# Fitting a minibinder to a Kiloniella PAS domain

The surface this binder covers is a stretch of β-strands with an adjoining loop, where hydrophobic side chains lie among charged ones. It belongs to a PAS domain-containing protein from Kiloniella. All structures and binding effects described here are computed, not measured.

Target: MFDHWLSLPREGVLPLRSAFFPEKVPQILPSLIIYEMVAKDFIRFRLAGTAVRERMGFDPTGENYLNYVADERKEKASQSFFSVVQQPCGMRVVSNHGMSTGRKMFLEVFMLPLENDMSPNPIVLCQSNEIKPLGEEHFPDNARLENITIVRRDFIDIGAGVSDFKD

Starting binder: MKELVEKVIEEVKKDAREKADEKLAEALEKITDEDVVVLPEGENEYFIIGSLDENDDEYVLINVTVKDGEIIDKNYALESVSYRR

Co-folded model of the target and the binder:
Amino acid sequence: MFDHWLSLPREGVLPLRSAFFPEKVPQILPSLIIYEMVAKDFIRFRLAGTAVRERMGFDPTGENYLNYVADERKEKASQSFFSVVQQPCGMRVVSNHGMSTGRKMFLEVFMLPLENDMSPNPIVLCQSNEIKPLGEEHFPDNARLENITIVRRDFIDIGAGVSDFKD
Amino acid sequence: MKELVEKVIEEVKKDAREKADEKLAEALEKITDEDVVVLPEGENEYFIIGSLDENDDEYVLINVTVKDGEIIDKNYALESVSYRR
Repeated sequence: MFDHWLSLPREGVLPLRSAFFPEKVPQILPSLIIYEMVAKDFIRFRLAGTAVRERMGFDPTGENYLNYVADERKEKASQSFFSVVQQPCGMRVVSNHGMSTGRKMFLEVFMLPLENDMSPNPIVLCQSNEIKPLGEEHFPDNARLENITIVRRDFIDIGAGVSDFKD
Repeated sequence: MKELVEKVIEEVKKDAREKADEKLAEALEKITDEDVVVLPEGENEYFIIGSLDENDDEYVLINVTVKDGEIIDKNYALESVSYRR
């Protein structure tokens, strides 16, 4: 994802949203998420690739990411997303997805900001991959995502420094 | 990769026993490949996450540096997934 993001047209630090076409990166599209920063309490899924939807057990498009974050953590989760678009900077997250079956999965998530030249709300381009266990694992049928917990968060300098945000 | 992870887990287990952390040492005895994920962090650096209970609520987070097949640096911390301060 990062090399493609670097190759995109831009007028400043950030690539233009209008220059990003998911169909031109079929190798990342299944793991792709696009977030729209609607408000501090509403981080909308605009696009979720097929692997993302299958892993979650439903199509999250249109839903609020914060619905899956514990109430006491929603503000910090929102602040971390806004740091990506406001600094601007990248973010790498290792997260745990708690499933309806009681099983938990680890994900590695990379987030990069786009300049939204098409509408007023900031856009975050995200690639989210399951980190498979060292041993063999079988993913249960009918599991649905219930909660997201952050294990580790790292900011990435993309030319404007990194956020001073702390967990 | 499995051999490196086994070495790392054994070293963390030894440290836990030296510190009389019997709960951690016992949890690490039960750990299997299905409980472990590994992330490369750079040249010869790894981030290893081991689940410590069946509910997947407690984890050991391990950062290691390897040189010539040997562990030359390691740090670990215990974390609860349900809540991080």

Each mutant is made from the running best, initially the starting binder, and compared with it. The binder has 85 residues, so every higher residue number belongs to the target.

## 1. Lys2→Tyr/Asp33→Ile/Asn63→Asp

Problem: How do these helix, loop and strand mutations fare together?

Solution: The predicted effect is negative. Originally, Asp33 makes backbone hydrogen bonds with target Leu134 and Gly135, and Asn63 hydrogen-bonds to Arg152. The mutant has no reliable pose, so the cause cannot be traced.

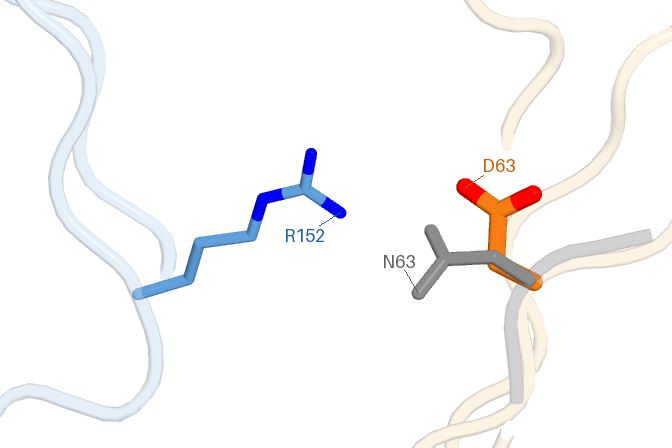
Asn63→Asp near Arg152, overlaid on the earlier pose, with the old side chain gray, the new one orange and target residues blue. Here and below, any dashes link polar atoms that lie close in one sampled model; the text goes by what most predictions agree on, which may be fewer bonds.

## 2. Leu39→Tyr/Asp56→Glu

Problem: What do an aromatic in strand 1 and a longer loop acid do?

Solution: They are predicted to impair binding, and the binder's placement becomes uncertain. Leu39 normally rests against target Val94, Glu108 and Ile131, where tyrosine may be too bulky. Asp56's hydrogen bond with Lys104 could also be disturbed.

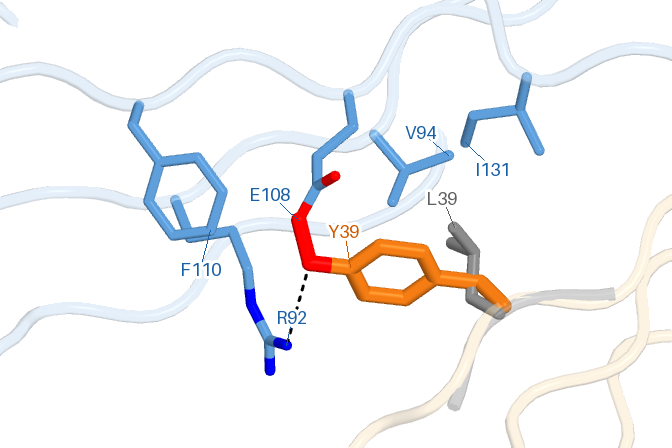
Leu39→Tyr beside target Val94, Glu108 and Ile131.

## 3. Glu41→Gly/Phe47→Tyr

Problem: What follows from removing one side chain and adding a hydroxyl to another?

Solution: Predicted binding is reduced, with no dependable pose. Glycine cannot keep Glu41's salt bridges to target Arg92 and Arg152, and a hydroxyl may fit poorly where Phe47 meets Val94.

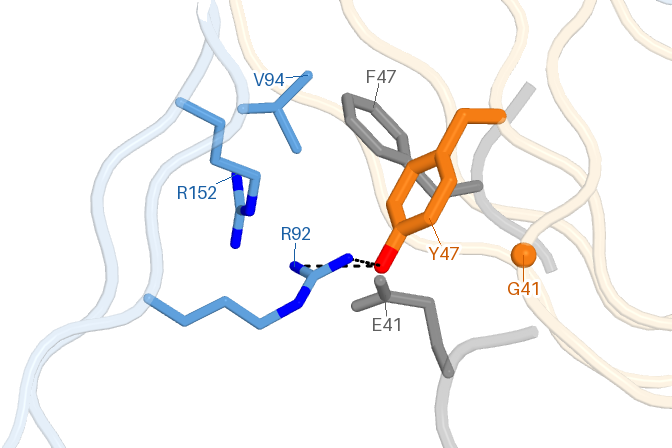
Glu41→Gly/Phe47→Tyr with target Arg92, Val94 and Arg152.

## 4. Leu39→Trp/Tyr59→Met

Problem: How does adding a ring in strand 1 and removing one in strand 3 fare?

Solution: The pair is disfavored by the calculation, which finds no convincing pose. Tryptophan may crowd Leu39's site, while methionine lacks the hydroxyl and ring that Tyr59 offers target Asn96 and Phe106.

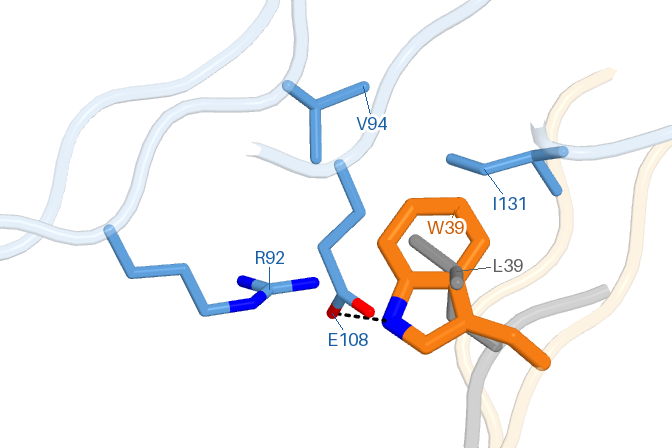
Leu39→Trp beside target Val94, Glu108 and Ile131.

## 5. Asp33→Ile/Glu34→Asp

Problem: What happens when neighboring loop acids become hydrophobic and shorter, respectively?

Solution: Predicted binding is improved, and this becomes the running best. Ile33 lies against target Leu134 without Asp33's backbone bonds, while Asp34 now bonds to the Gly135 backbone. A hydrophobic neighbor plausibly suits Leu134, though neither mutation is tested alone.

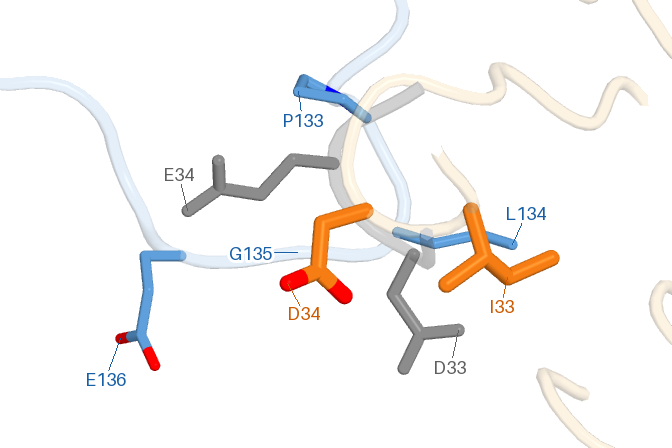
Asp33→Ile/Glu34→Asp along target Pro133 to Glu136.

## 6. Asp34→Met/Tyr59→Trp/Arg84→Lys

Problem: What do two larger side chains and a swap of basic residues bring?

Solution: The predicted effect is strongly negative, and no trustworthy pose emerges. Tryptophan may not fit Tyr59's place among target Asn96, Lys104 and Phe106, and methionine may unsettle the loop at Gly135. Arg84 has no persistent contact to lose.

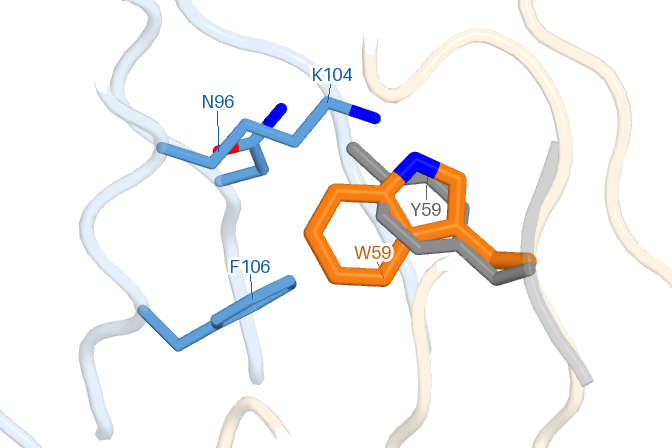
Tyr59→Trp, overlaid on the earlier pose, with target Asn96, Lys104 and Phe106.

## 7. Asp35→Phe/Asp53→Leu

Problem: Can two more loop acids turn hydrophobic?

Solution: Predicted binding is greatly reduced, leaving the pose unresolved. In the running best, Asp35 only grazes target Pro133, and Asp53 has a backbone-mediated hydrogen bond with Lys104. Losing negative charge near that lysine may contribute.

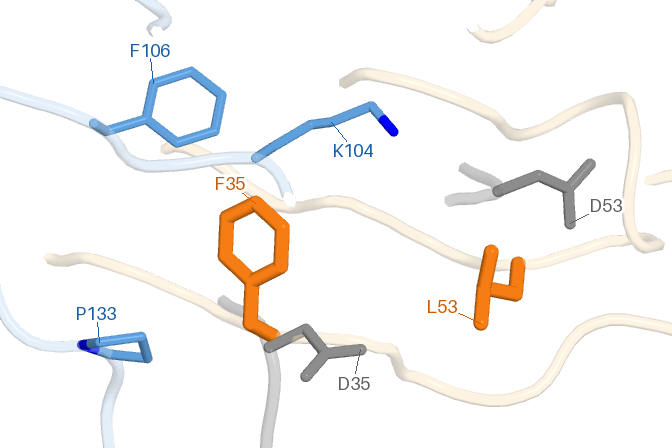
Asp35→Phe/Asp53→Leu with target Lys104, Phe106 and Pro133.

## 8. Asp35→Gln/Ile49→Pro

Problem: What is the effect of a loop amide with a proline in strand 2?

Solution: The calculation disfavors it. Gln35 brushes target Pro133 just as aspartate does, but Pro49 loses most of isoleucine's contact with Phe106. Proline also lacks the backbone NH that strands use for pairing, which may explain why Leu39, Phe47 and Tyr59 rearrange their contacts.

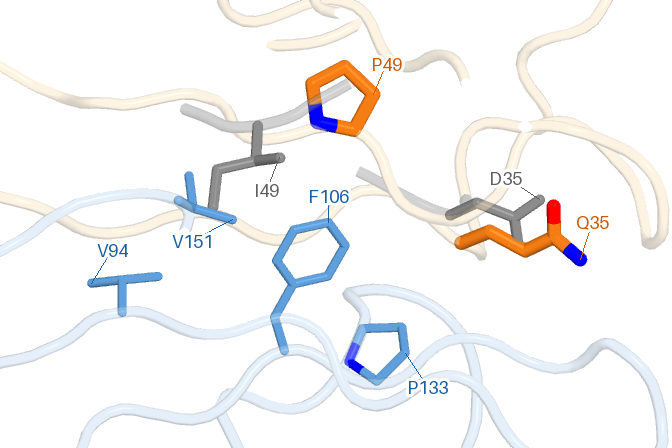
Asp35→Gln/Ile49→Pro with target Phe106, Pro133 and Val151.

## 9. Gly42→Ser/Glu54→Pro/Asn63→Asp

Problem: How do a strand serine, a loop proline and a strand acid combine?

Solution: The predicted effect is positive, giving a new running best. Asn63 has drifted to a faint contact with target Arg152, whereas Asp63 forms a salt bridge. Ser42 makes no lasting contact, and Pro54 skims Gly102 to Lys104, perhaps stiffening its loop. The charge pair is a plausible contributor, although it does not rescue mutant 1.

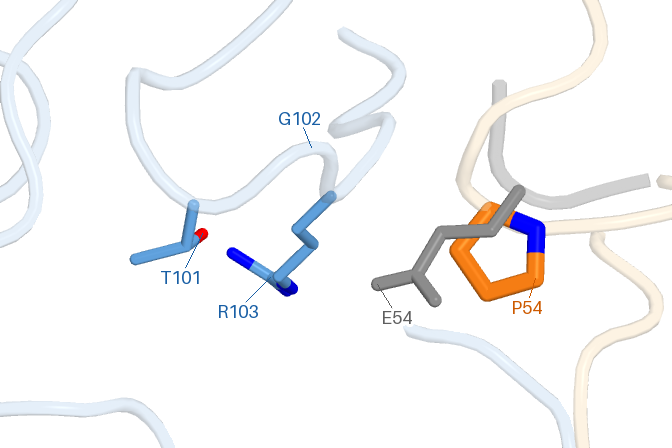
Glu54→Pro beside target Thr101, Gly102 and Arg103.

## 10. Ser51→Gly/Pro54→Ala/Ser82→Gly

Problem: What comes of trimming three small residues?

Solution: This is predicted to impair binding severely, with no credible pose. None of the original residues touches the target more than lightly, so contacts explain little. Adding glycines and removing proline may make the backbone too flexible.

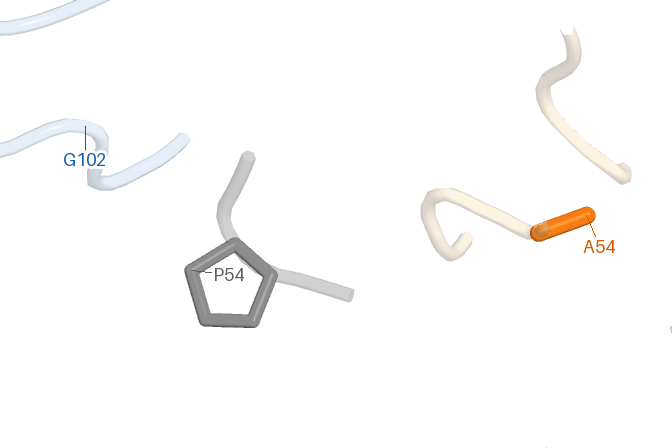
Pro54→Ala, overlaid on the earlier pose, near target Gly102.

## 11. Val37→Tyr/Arg84→Asn

Problem: How does a ring in strand 1 fare with an amide near the C-terminus?

Solution: Predicted binding is reduced. Tyr37 keeps valine's contacts with target Phe106, Ile131 and Pro133 and adds Lys132, while Asn84 reaches Thr149. However, binder Glu41 loses its salt bridge to Arg152 and sits near the like-charged Asp154, which may offset the extra packing.

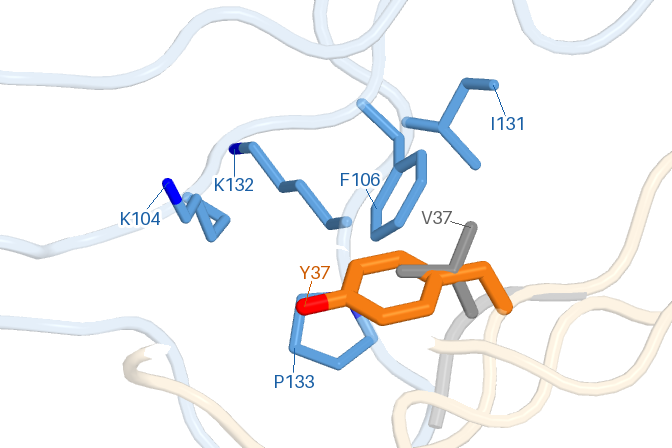
Val37→Tyr among target Phe106, Ile131, Lys132 and Pro133.

## 12. Leu39→Thr/Glu41→Asp/Ile49→Thr

Problem: What if three strand side chains shrink?

Solution: The mutant is heavily disfavored by the calculation and has no reliable placement. Threonines offer less hydrophobic surface where Leu39 meets target Ile131 and Ile49 meets Phe106. Aspartate may also fall short of Arg92 and Arg152.

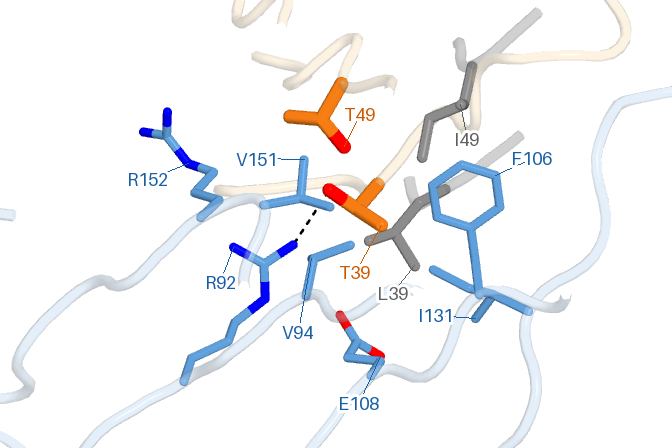
Leu39→Thr/Ile49→Thr facing target Val94, Phe106 and Ile131.

## 13. Asp56→Glu/Tyr59→His

Problem: What do a longer loop acid and a smaller strand ring do?

Solution: The predicted effect is negative. Glu56 loses the hydrogen bond with target Lys104, and His59 bonds to Thr149 in place of tyrosine's packing on Val151. The binder shifts, breaking the backbone bonds from Asp34 to Gly135 and Val36 to Leu134, a likely cost.

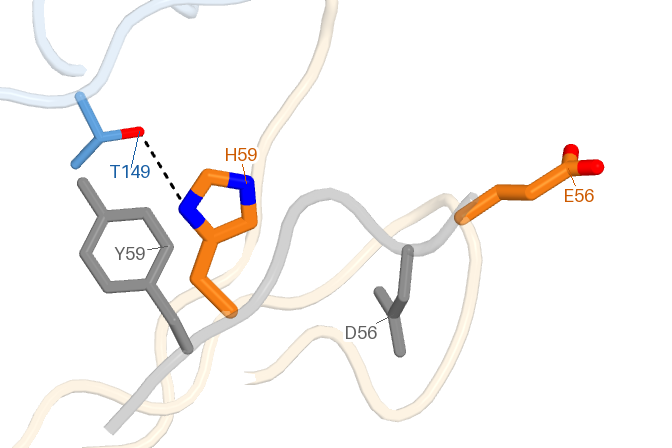
Asp56→Glu/Tyr59→His with target Thr149, the old binder overlaid on the new pose.

## 14. Ile33→Met/Phe47→Val/Asp63→Gln

Problem: How does a loop methionine fare with a ring and a charge removed?

Solution: Predicted binding is sharply reduced. In a shifted pose, Met33 gains backbone bonds with target Leu134 and Gly135. Yet Val47 gives up phenylalanine's packing on Val94 and Val151, and neutral Gln63 loses the Arg152 salt bridge. Those losses probably dominate.

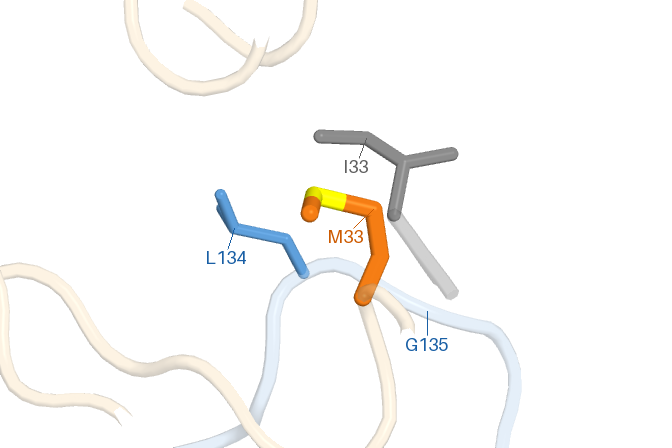
Ile33→Met beside target Leu134 and Gly135.

## 15. Lys2→Arg/Val37→Tyr

Problem: What happens when the strand 1 tyrosine is paired with a helix arginine?

Solution: The pair is predicted to improve binding greatly and becomes the running best. Arg2 packs against target Leu134, which lysine hardly reaches, and Tyr37 again spans Phe106 and Ile131 to Pro133. The binder repositions, losing Asp34's bond to Gly135 but pairing Val38's backbone with Lys132. Comparison with mutant 11 suggests that tyrosine's value depends on the accompanying mutation.

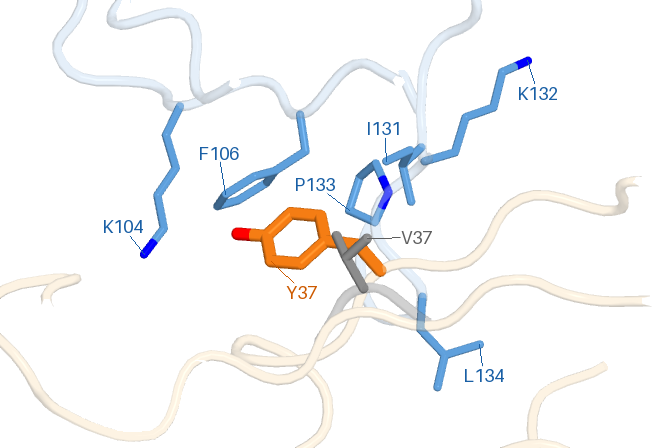
Val37→Tyr with target Phe106 and Ile131 to Leu134.

## 16. Asp35→Asn/Val81→Ser

Problem: What do two neutral, polar loop replacements bring?

Solution: The predicted effect is markedly negative. Position 35 stays clear of the target, but Ser81 loses valine's hydrophobic contact with Val151. That may have anchored the pose, which shifts and loses the backbone bond between Val38 and Lys132.

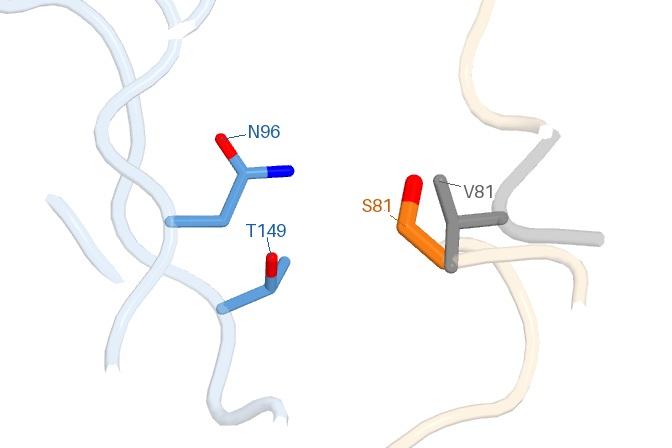
Asp35→Asn/Val81→Ser shown at position 81, near target Asn96 and Thr149, with the old binder overlaid on the new pose.

## 17. Leu52→Glu/Asn55→Tyr

Problem: How do an acid and an aromatic in the same loop fare?

Solution: They are strongly disfavored by the calculation. Neither position holds a target contact before or after, so any effect is presumably indirect, perhaps through loop shape. The binder moves, and Val38 again loses its bond to target Lys132.

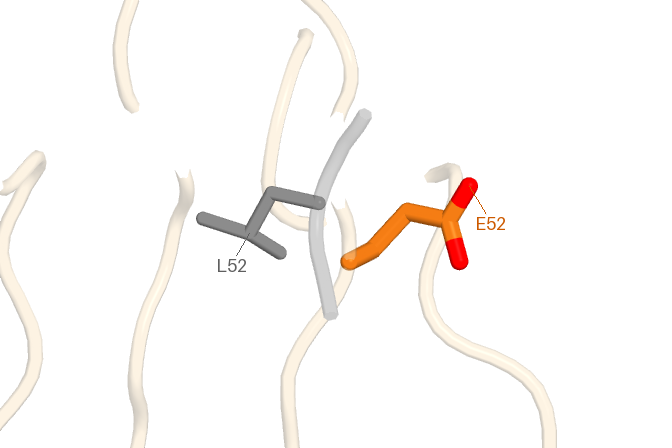
Leu52→Glu, with the old binder overlaid on the new pose and no target residue near enough to draw.

## What this target wants

Mutant 15 is the overall best, with a confidently modelled interface and much better predicted binding than the start. It carries Lys2→Arg/Asp33→Ile/Glu34→Asp/Val37→Tyr/Gly42→Ser/Glu54→Pro/Asn63→Asp.

Final binder: MRELVEKVIEEVKKDAREKADEKLAEALEKITIDDVYVLPESENEYFIIGSLDPNDDEYVLIDVTVKDGEIIDKNYALESVSYRR

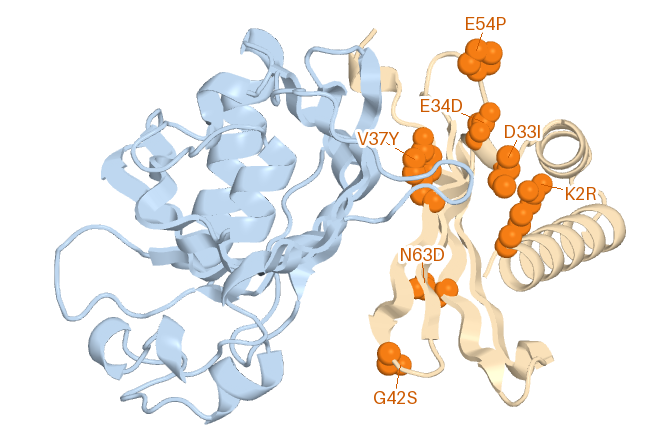
The final complex, with the target pale blue, the binder pale orange and side chains that differ from the start as orange spheres.

The predictions favor hydrophobic cover over target Val94, Phe106, Ile131 and Val151, shared among binder Tyr37, Leu39, Phe47, Ile49, Tyr59, Leu61 and Val81. Along the target's loop, they favor backbone pairing from Val36 to Leu134 and Val38 to Lys132, with Arg2, Val5 and Ile33 packed around Leu134.

Acids suit the target's basic residues: Asp56 pairs with Lys104 and Glu79 with Arg152. Individual charge pairs depend on the pose, however. Asp63's bridge is absent from the final model, and Glu41 ends up near the like-charged Glu108.

The predictions argue against resizing Leu39, replacing Tyr59, shrinking Phe47, Ile49 or Val81, and loosening or remodelling the region from 51 to 56. Since every mutant combines mutations, these cautions about single positions remain inferences.